Designing a nanobody against ribosomal protein uL22

The target was bacterial uL22, a protein of the large ribosomal subunit. Its site was a mostly helical surface where hydrophobic and aromatic side chains lay beside acidic ones.

Target sequence: MEAVAKTKYVRISPRKMRQVLQLVKGKTVEDALDILYFTNKRAAEPIAKTIKSAFANLGNKEEGKRIDMRDVLIKNAYVNGGPTLKRLRPMSMGRAGRIRKRTSHLTIVVEHSS

Starting nanobody sequence: QVQLQESGGGLVQPGGSLRLSCAASGFTLSDGLSYWVRQAPEKGLEWVSVILRNPSDIYYADSVKGRFTVSRDNAKNTLYLQMNSLKPEDAAQYYCAKIRRDSSGNPYAVRGQGTQVTVSS

The two are predicted to dock like this:
Amino acid sequence: MEAVAKTKYVRISPRKMRQVLQLVKGKTVEDALDILYFTNKRAAEPIAKTIKSAFANLGNKEEGKRIDMRDVLIKNAYVNGGPTLKRLRPMSMGRAGRIRKRTSHLTIVVEHSS
Amino acid sequence: QVQLQESGGGLVQPGGSLRLSCAASGFTLSDGLSYWVRQAPEKGLEWVSVILRNPSDIYYADSVKGRFTVSRDNAKNTLYLQMNSLKPEDAAQYYCAKIRRDSSGNPYAVRGQGTQVTVSS
């Protein structure tokens, strides 16, 4: 049984997001959340939130069952580039298009093998 | 009574070695993530090493990789940190910690009082 959660428009670059995602790929949900709770990286918060959402979505699919975080694996975790929302915008100092802020679309897939 | 007690700190010369111990009582280390953090003057807490339920799942901060080794003795309910090739920048108060969960599943850390490591010539 699988469930997915996504968080779009995270204001953290895909490279920085992937660095933290490598720590949690293939871990149980419990281990992943523990790893993220103690890490001091900006990317940890949106990744933990998305993992919790995927876990909750899995619980909704498995009617009447309590699902233990220790029994759920992070099957897949990846980031796609989001839009560069500030491309070509006028700057208060008269420079257009100089400021670029990358965003990320985060996807987490969790699996319970029952 | 839930307690973590660190020991093994002290004064060592650069290039020297120390072995820190962390004895847990009132709960089990082997059922979840335990870790070492350190705090030097004028710095926040810096994580050093992590060991998960599976003792082969071990991670190190880049600043200590290849020099420090974490291990856990489940029979003694004790976490260890072997520190080799110590540098002045390793001087800090070292804490061991365990992530536990409350009845609602929310994580919280249990942390010891710490042990001081000093590196000077």

Residues are numbered sequentially along each chain, not by an antibody scheme. Every structure and every effect on binding described here came from computation rather than experiment. Each variant was built on, and compared with, the best design so far, called the working design.

1. The first variant combined two binder swaps, Asn54 to Asp in CDR2 and Ile99 to Val in CDR3. Asn54 had no lasting contact with the target, while Ile99 lay against target Asp34 and Tyr37. The pair was predicted to be neutral and was not kept. Asp54 also found no steady partner, and Val99 retained both neighbours, which probably explained the lack of effect.

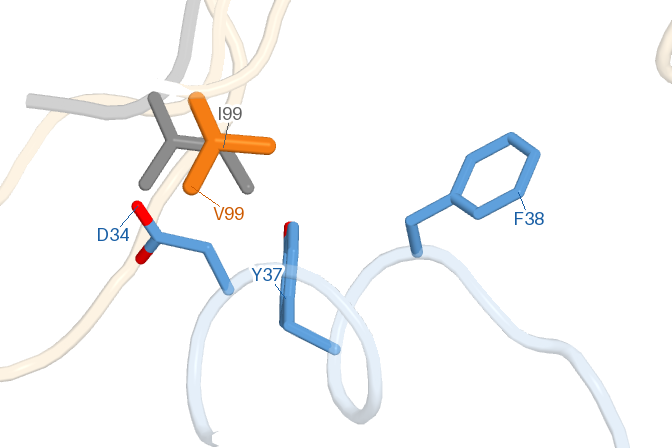
Ile99 to Val beside target Asp34, Tyr37 and Phe38, with the old side chain gray, the new one orange and target residues blue. Here and below, any dashes link polar atoms that lie close in one sampled model; only those that persist from model to model count as bonds in the text.

2. Binder Tyr59 in CDR2, which touched and hydrogen-bonded to target Lys27, was changed to Trp. This variant was predicted to bind better and became the working design. Trp59 rested on target Ile35 and Phe38 instead. Burying hydrophobic surface under the larger ring plausibly outweighed losing both the hydrogen bond and a salt bridge from binder Arg101 to target Glu30.

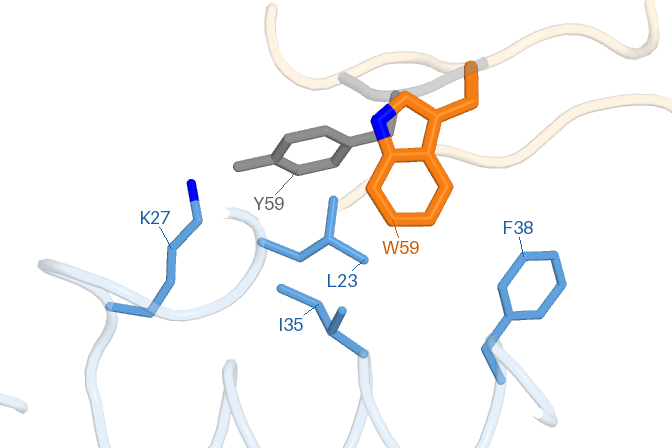
Tyr59 to Trp, with target Leu23, Lys27, Ile35 and Phe38.

3. Next came Arg101 to Phe in CDR3. The arginine had formed a salt bridge with target Asp34, hydrogen-bonded to the backbone of target Glu30 and touched target Leu33. The swap was predicted to be highly damaging. The binder could no longer be placed with confidence, perhaps because a phenyl ring offers neither charge nor hydrogen-bond donors to this acidic patch.

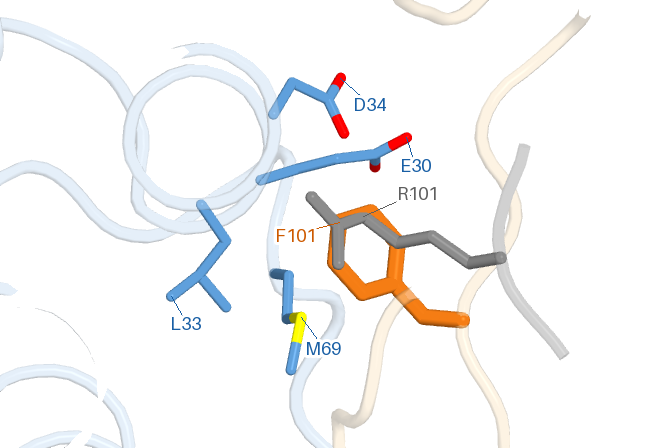
Arg101 to Phe, with target Glu30, Leu33, Asp34 and Met69.

4. Ile99 to Val was then tried alone, with the isoleucine now contacting target Asp34, Tyr37 and Phe38. It was predicted to be harmless but brought no gain, so Ile99 stayed. Val99 reached only Asp34 and Tyr37, and binder Trp59 also lost touch with Phe38, suggesting that these particular contacts with the ring contributed little.

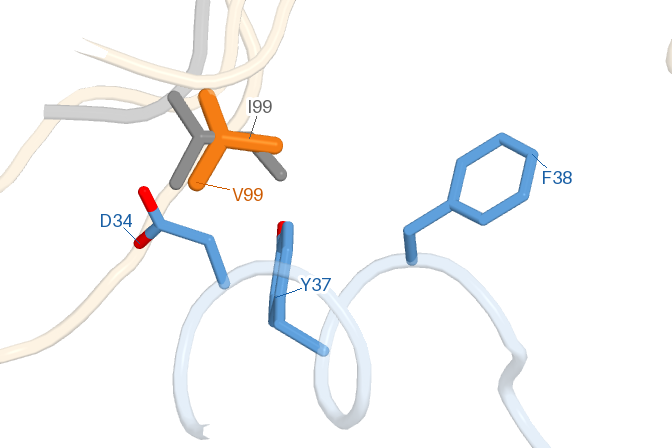
Ile99 to Val, with target Asp34, Tyr37 and Phe38.

5. Binder Arg101, with its links to target Glu30, Leu33 and Asp34, was swapped to Tyr. Much worse binding was predicted, and no reliable complex emerged. A hydroxyl on the ring apparently could not stand in for the flexible, positively charged arginine.

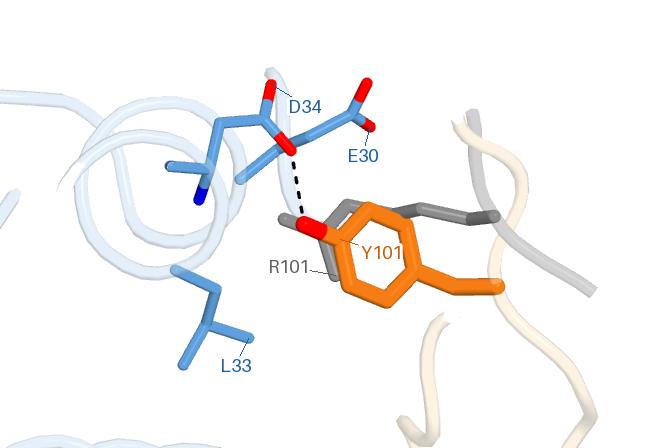
Arg101 to Tyr, with target Glu30, Leu33 and Asp34.

6. Ile99 to Leu moved the branch point of the side chain lying against target Asp34, Tyr37 and Phe38. The swap was predicted to be tolerated, and the working design stood. Leu99 touched only Tyr37, while binder Leu33 left target Ile35 and binder Trp47 left target Phe38. New polar contacts may have compensated: binder Arg53 paired with target Asp31, and binder Arg101 hydrogen-bonded to the backbone of target Leu33.

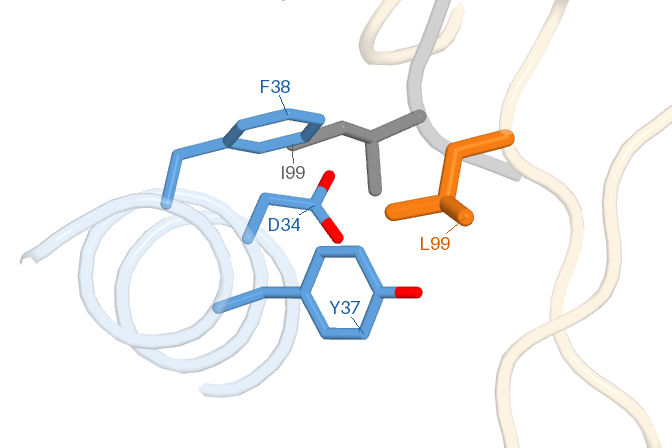
Ile99 to Leu, with target Asp34, Tyr37 and Phe38.

7. Binder Arg53 in CDR2, which only grazed target Glu30, Asp31 and Arg70, was changed to Trp. This was predicted to be strongly deleterious, leaving the binder's position uncertain. Such light contacts did not explain so large an effect. Positive charge near the two acids may have mattered, or the indole may not have fitted.

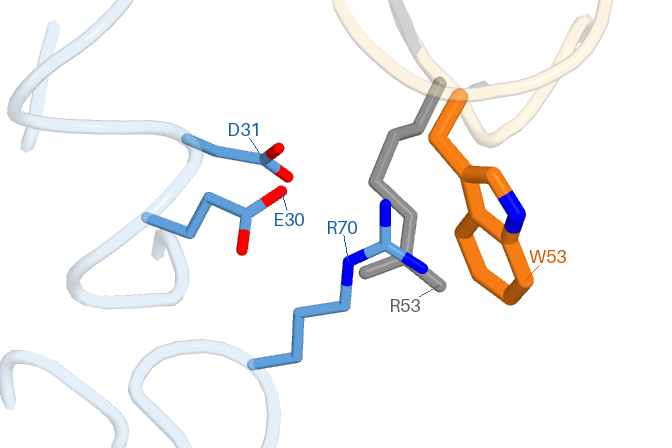
Arg53 to Trp, with target Glu30, Asp31 and Arg70.

8. Ile99 to Val was paired with Arg101 to Phe. On the target, the isoleucine had touched Asp34, Tyr37 and Phe38, and the arginine Glu30, Leu33 and Asp34. The combination was predicted to be very harmful and gave no dependable structure. The single swaps in variants 3 and 4 pointed to position 101 as the likely cause.

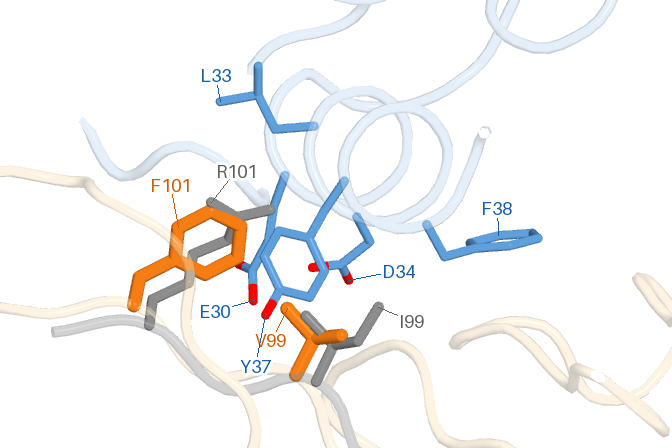
Arg101 to Phe and Ile99 to Val, with target Glu30, Leu33, Asp34, Tyr37 and Phe38.

9. Ile99 to Val was also paired with Pro107 to Phe in CDR3. The proline had touched target Tyr37, and the isoleucine target Asp34, Tyr37 and Phe38. Together the swaps were predicted to be beneficial, and both entered the working design. Phe107 spread across target Leu33, Asp34 and Tyr37, while Val99 kept the latter two. Binder Arg53 and Arg101 gained salt bridges to target Asp31 and Glu30, respectively. Since Val99 alone had been neutral, the broader packing of Phe107 probably supplied the gain.

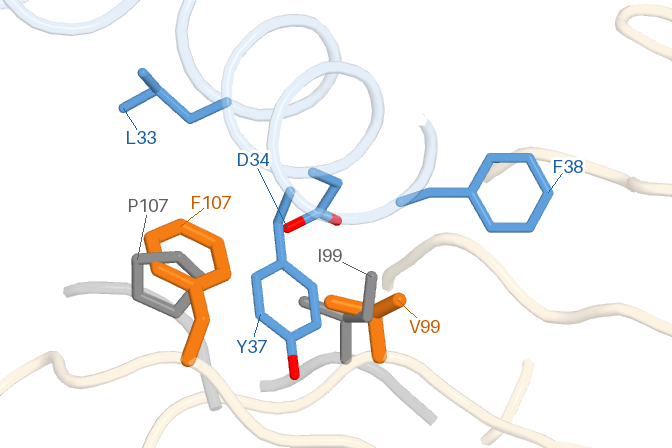
Ile99 to Val and Pro107 to Phe, with target Leu33, Asp34, Tyr37 and Phe38.

10. The binder next received Leu33 to Asn in CDR1 and Arg53 to Tyr. The leucine had nestled against target Asp34, Ile35 and Phe38. The arginine had bridged to target Asp31, hydrogen-bonded to target Thr28 and leaned on target Arg70. The variant was predicted to bind far worse and had no well-defined binding mode. Lost hydrophobic packing, lost charge or both could have been responsible.

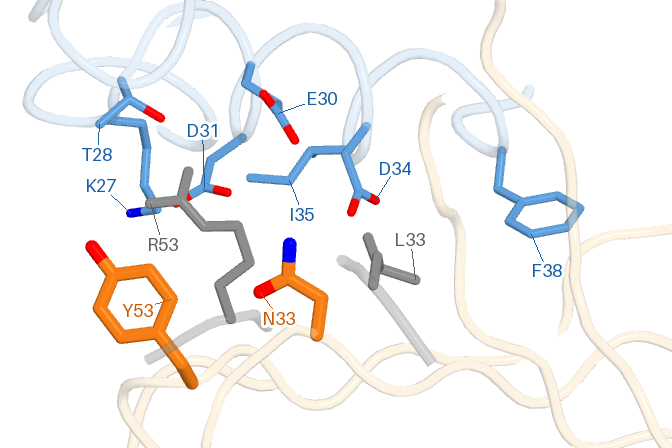
Binder Leu33 to Asn and Arg53 to Tyr, with target residues including Thr28, Asp31, Asp34, Ile35 and Phe38.

11. Arg53 to Met came with Trp59 to Ile. The arginine had engaged target Thr28, Asp31 and Arg70, and the tryptophan by now covered target Leu23 and Ile35. These swaps were predicted to be severely damaging, and the complex could not be modelled reliably. One removed a charge and the other shrank a hydrophobic surface, but their shares could not be separated.

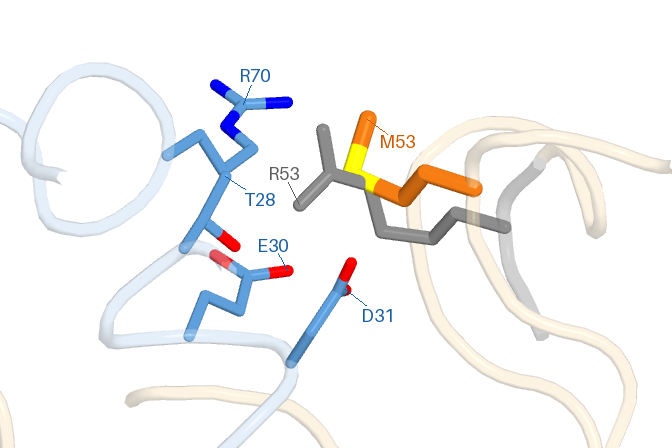
Arg53 to Met, with target Thr28, Glu30, Asp31 and Arg70.

12. Arg101 to Lys replaced a residue that held salt bridges to target Glu30 and Asp34 and a hydrogen bond to the Glu30 backbone. The swap was predicted to be harmful, so arginine stayed. Lysine kept only the Glu30 salt bridge. Its charge seemed to preserve a defined complex where Phe and Tyr had not, but a single amine probably could not span partners as the guanidinium group did.

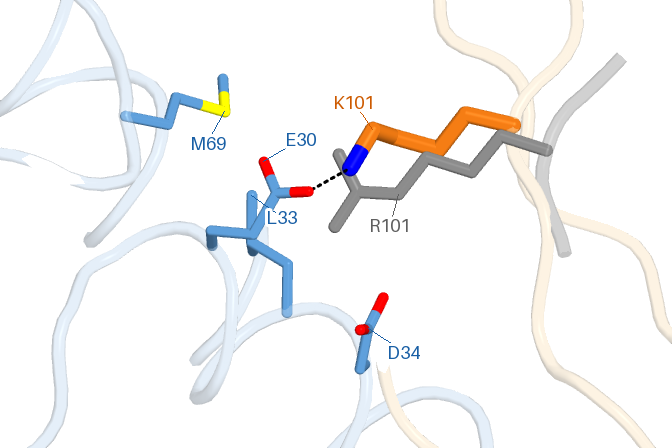
Arg101 to Lys, with target Glu30, Leu33, Asp34 and Met69.

13. Binder Trp59, lying over target Leu23 and Ile35, was returned to Tyr. The reversal was predicted to be highly deleterious, with no trustworthy placement of the binder. The smaller, more polar ring may have covered this patch poorly. Because the starting design had formed a modelled complex with Tyr59, the cost seemed to depend on the swaps made since.

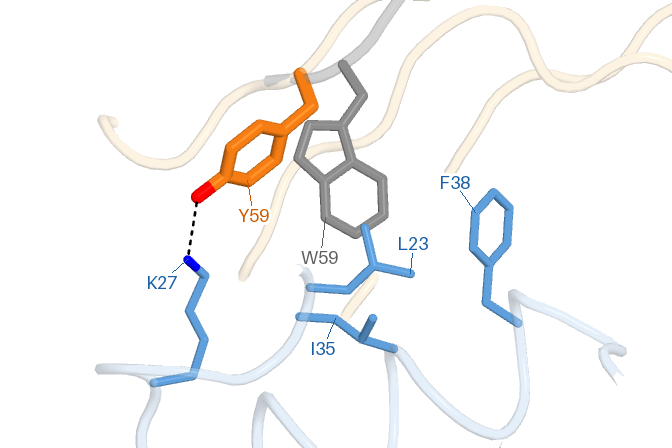
Trp59 to Tyr, with target Leu23, Lys27, Ile35 and Phe38.

14. Binder Leu33, in contact with target Asp34, Ile35 and Phe38, was changed to Tyr. Far worse binding was predicted, and no convincing arrangement of the two proteins was found. The long, rigid ring may have crowded a space that suited leucine.

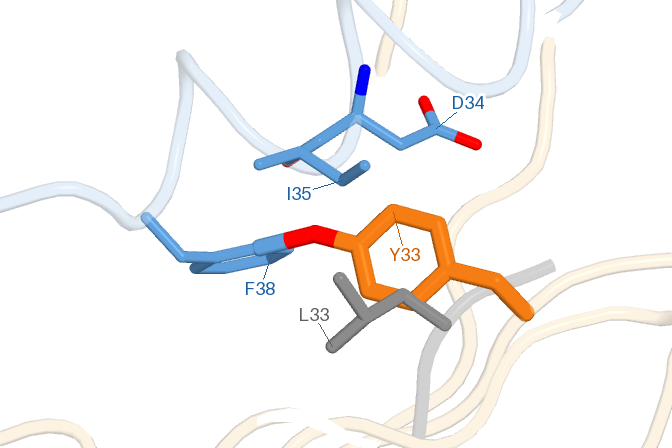
Binder Leu33 to Tyr, with target Asp34, Ile35 and Phe38.

15. Binder Tyr35 in CDR1, which rested on target Phe38, was changed to Trp. This was predicted to be highly advantageous and was carried forward. Trp35 hydrogen-bonded to target Asp34 and lay against target Ile35 and Phe38. The nanobody shifted, bringing its Val37, Ala97 and Val99 onto Phe38, while its Leu33 and Val50 left that ring and its Arg53 left target Arg70. The indole probably helped by combining a hydrogen-bond donor with a broad hydrophobic face, though the repacking may have contributed too.

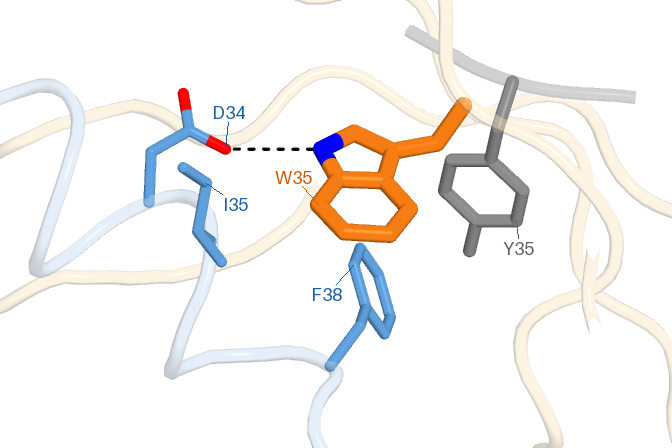
Tyr35 to Trp, with target Asp34, Ile35 and Phe38.

16. Binder Phe107, now touching target Leu33, Tyr37 and Met69, was returned to Pro. The swap was predicted to be very damaging and was dropped. Proline reached only Tyr37. Binder Trp35 lost its hydrogen bond and its contact with target Ile35, and binder Val37 left target Phe38. New contacts from binder Leu52 to target Lys27 and from binder Arg101 to target Asp34 did not make up the difference, suggesting that Phe107 also steadied the wider interface.

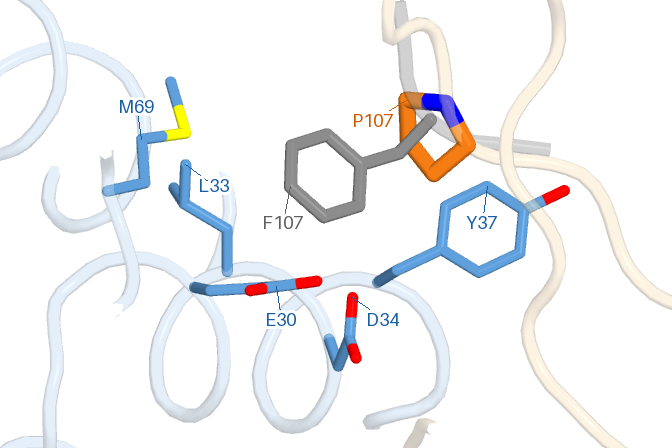
Phe107 to Pro, with target Glu30, Leu33, Asp34, Tyr37 and Met69.

The best design overall was variant 15, carrying Tyr35 to Trp, Tyr59 to Trp, Ile99 to Val and Pro107 to Phe. It was predicted to bind far better than the start, with a confidently modelled interface.

Final sequence: QVQLQESGGGLVQPGGSLRLSCAASGFTLSDGLSWWVRQAPEKGLEWVSVILRNPSDIWYADSVKGRFTVSRDNAKNTLYLQMNSLKPEDAAQYYCAKVRRDSSGNFYAVRGQGTQVTVSS

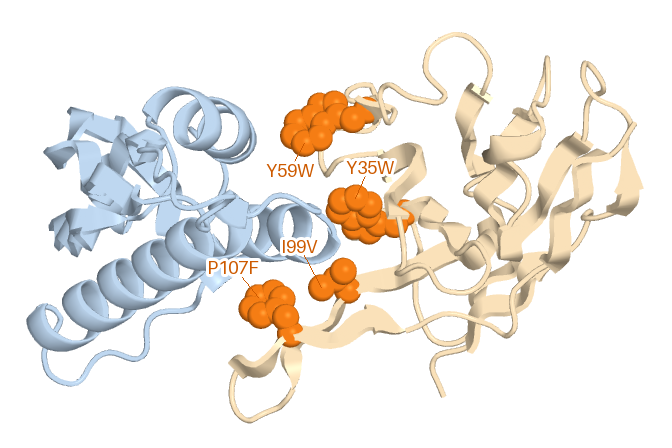
The whole final complex, with the target pale blue, the binder pale orange and the side chains that differ from the start as orange spheres.

Against this target, the predictions favored large aromatics at three binder positions: Trp35 against target Asp34, Ile35 and Phe38; Trp59 over target Leu23 and Ile35; and Phe107 across target Leu33, Tyr37 and Met69. Binder Val37, Trp47, Ala97, Val99 and Ala109 completed a hydrophobic surround for target Phe38. Position 99 accepted Ile, Val or Leu when tested.

The predictions also favored arginines facing the acids, with binder Arg53 finally paired to target Asp31 and binder Arg101 to target Glu30 and Asp68. They argued against Phe, Tyr or even Lys at binder position 101, Trp at 53, Tyr in place of Leu at 33, and any return to Tyr59 or Pro107. Asn33, Tyr53, Met53 and Ile59 were disfavored too, though tested only in pairs. Larger rings were predicted to help where they could spread over hydrophobic surface, and to harm where they replaced a positive charge beside the target's acids.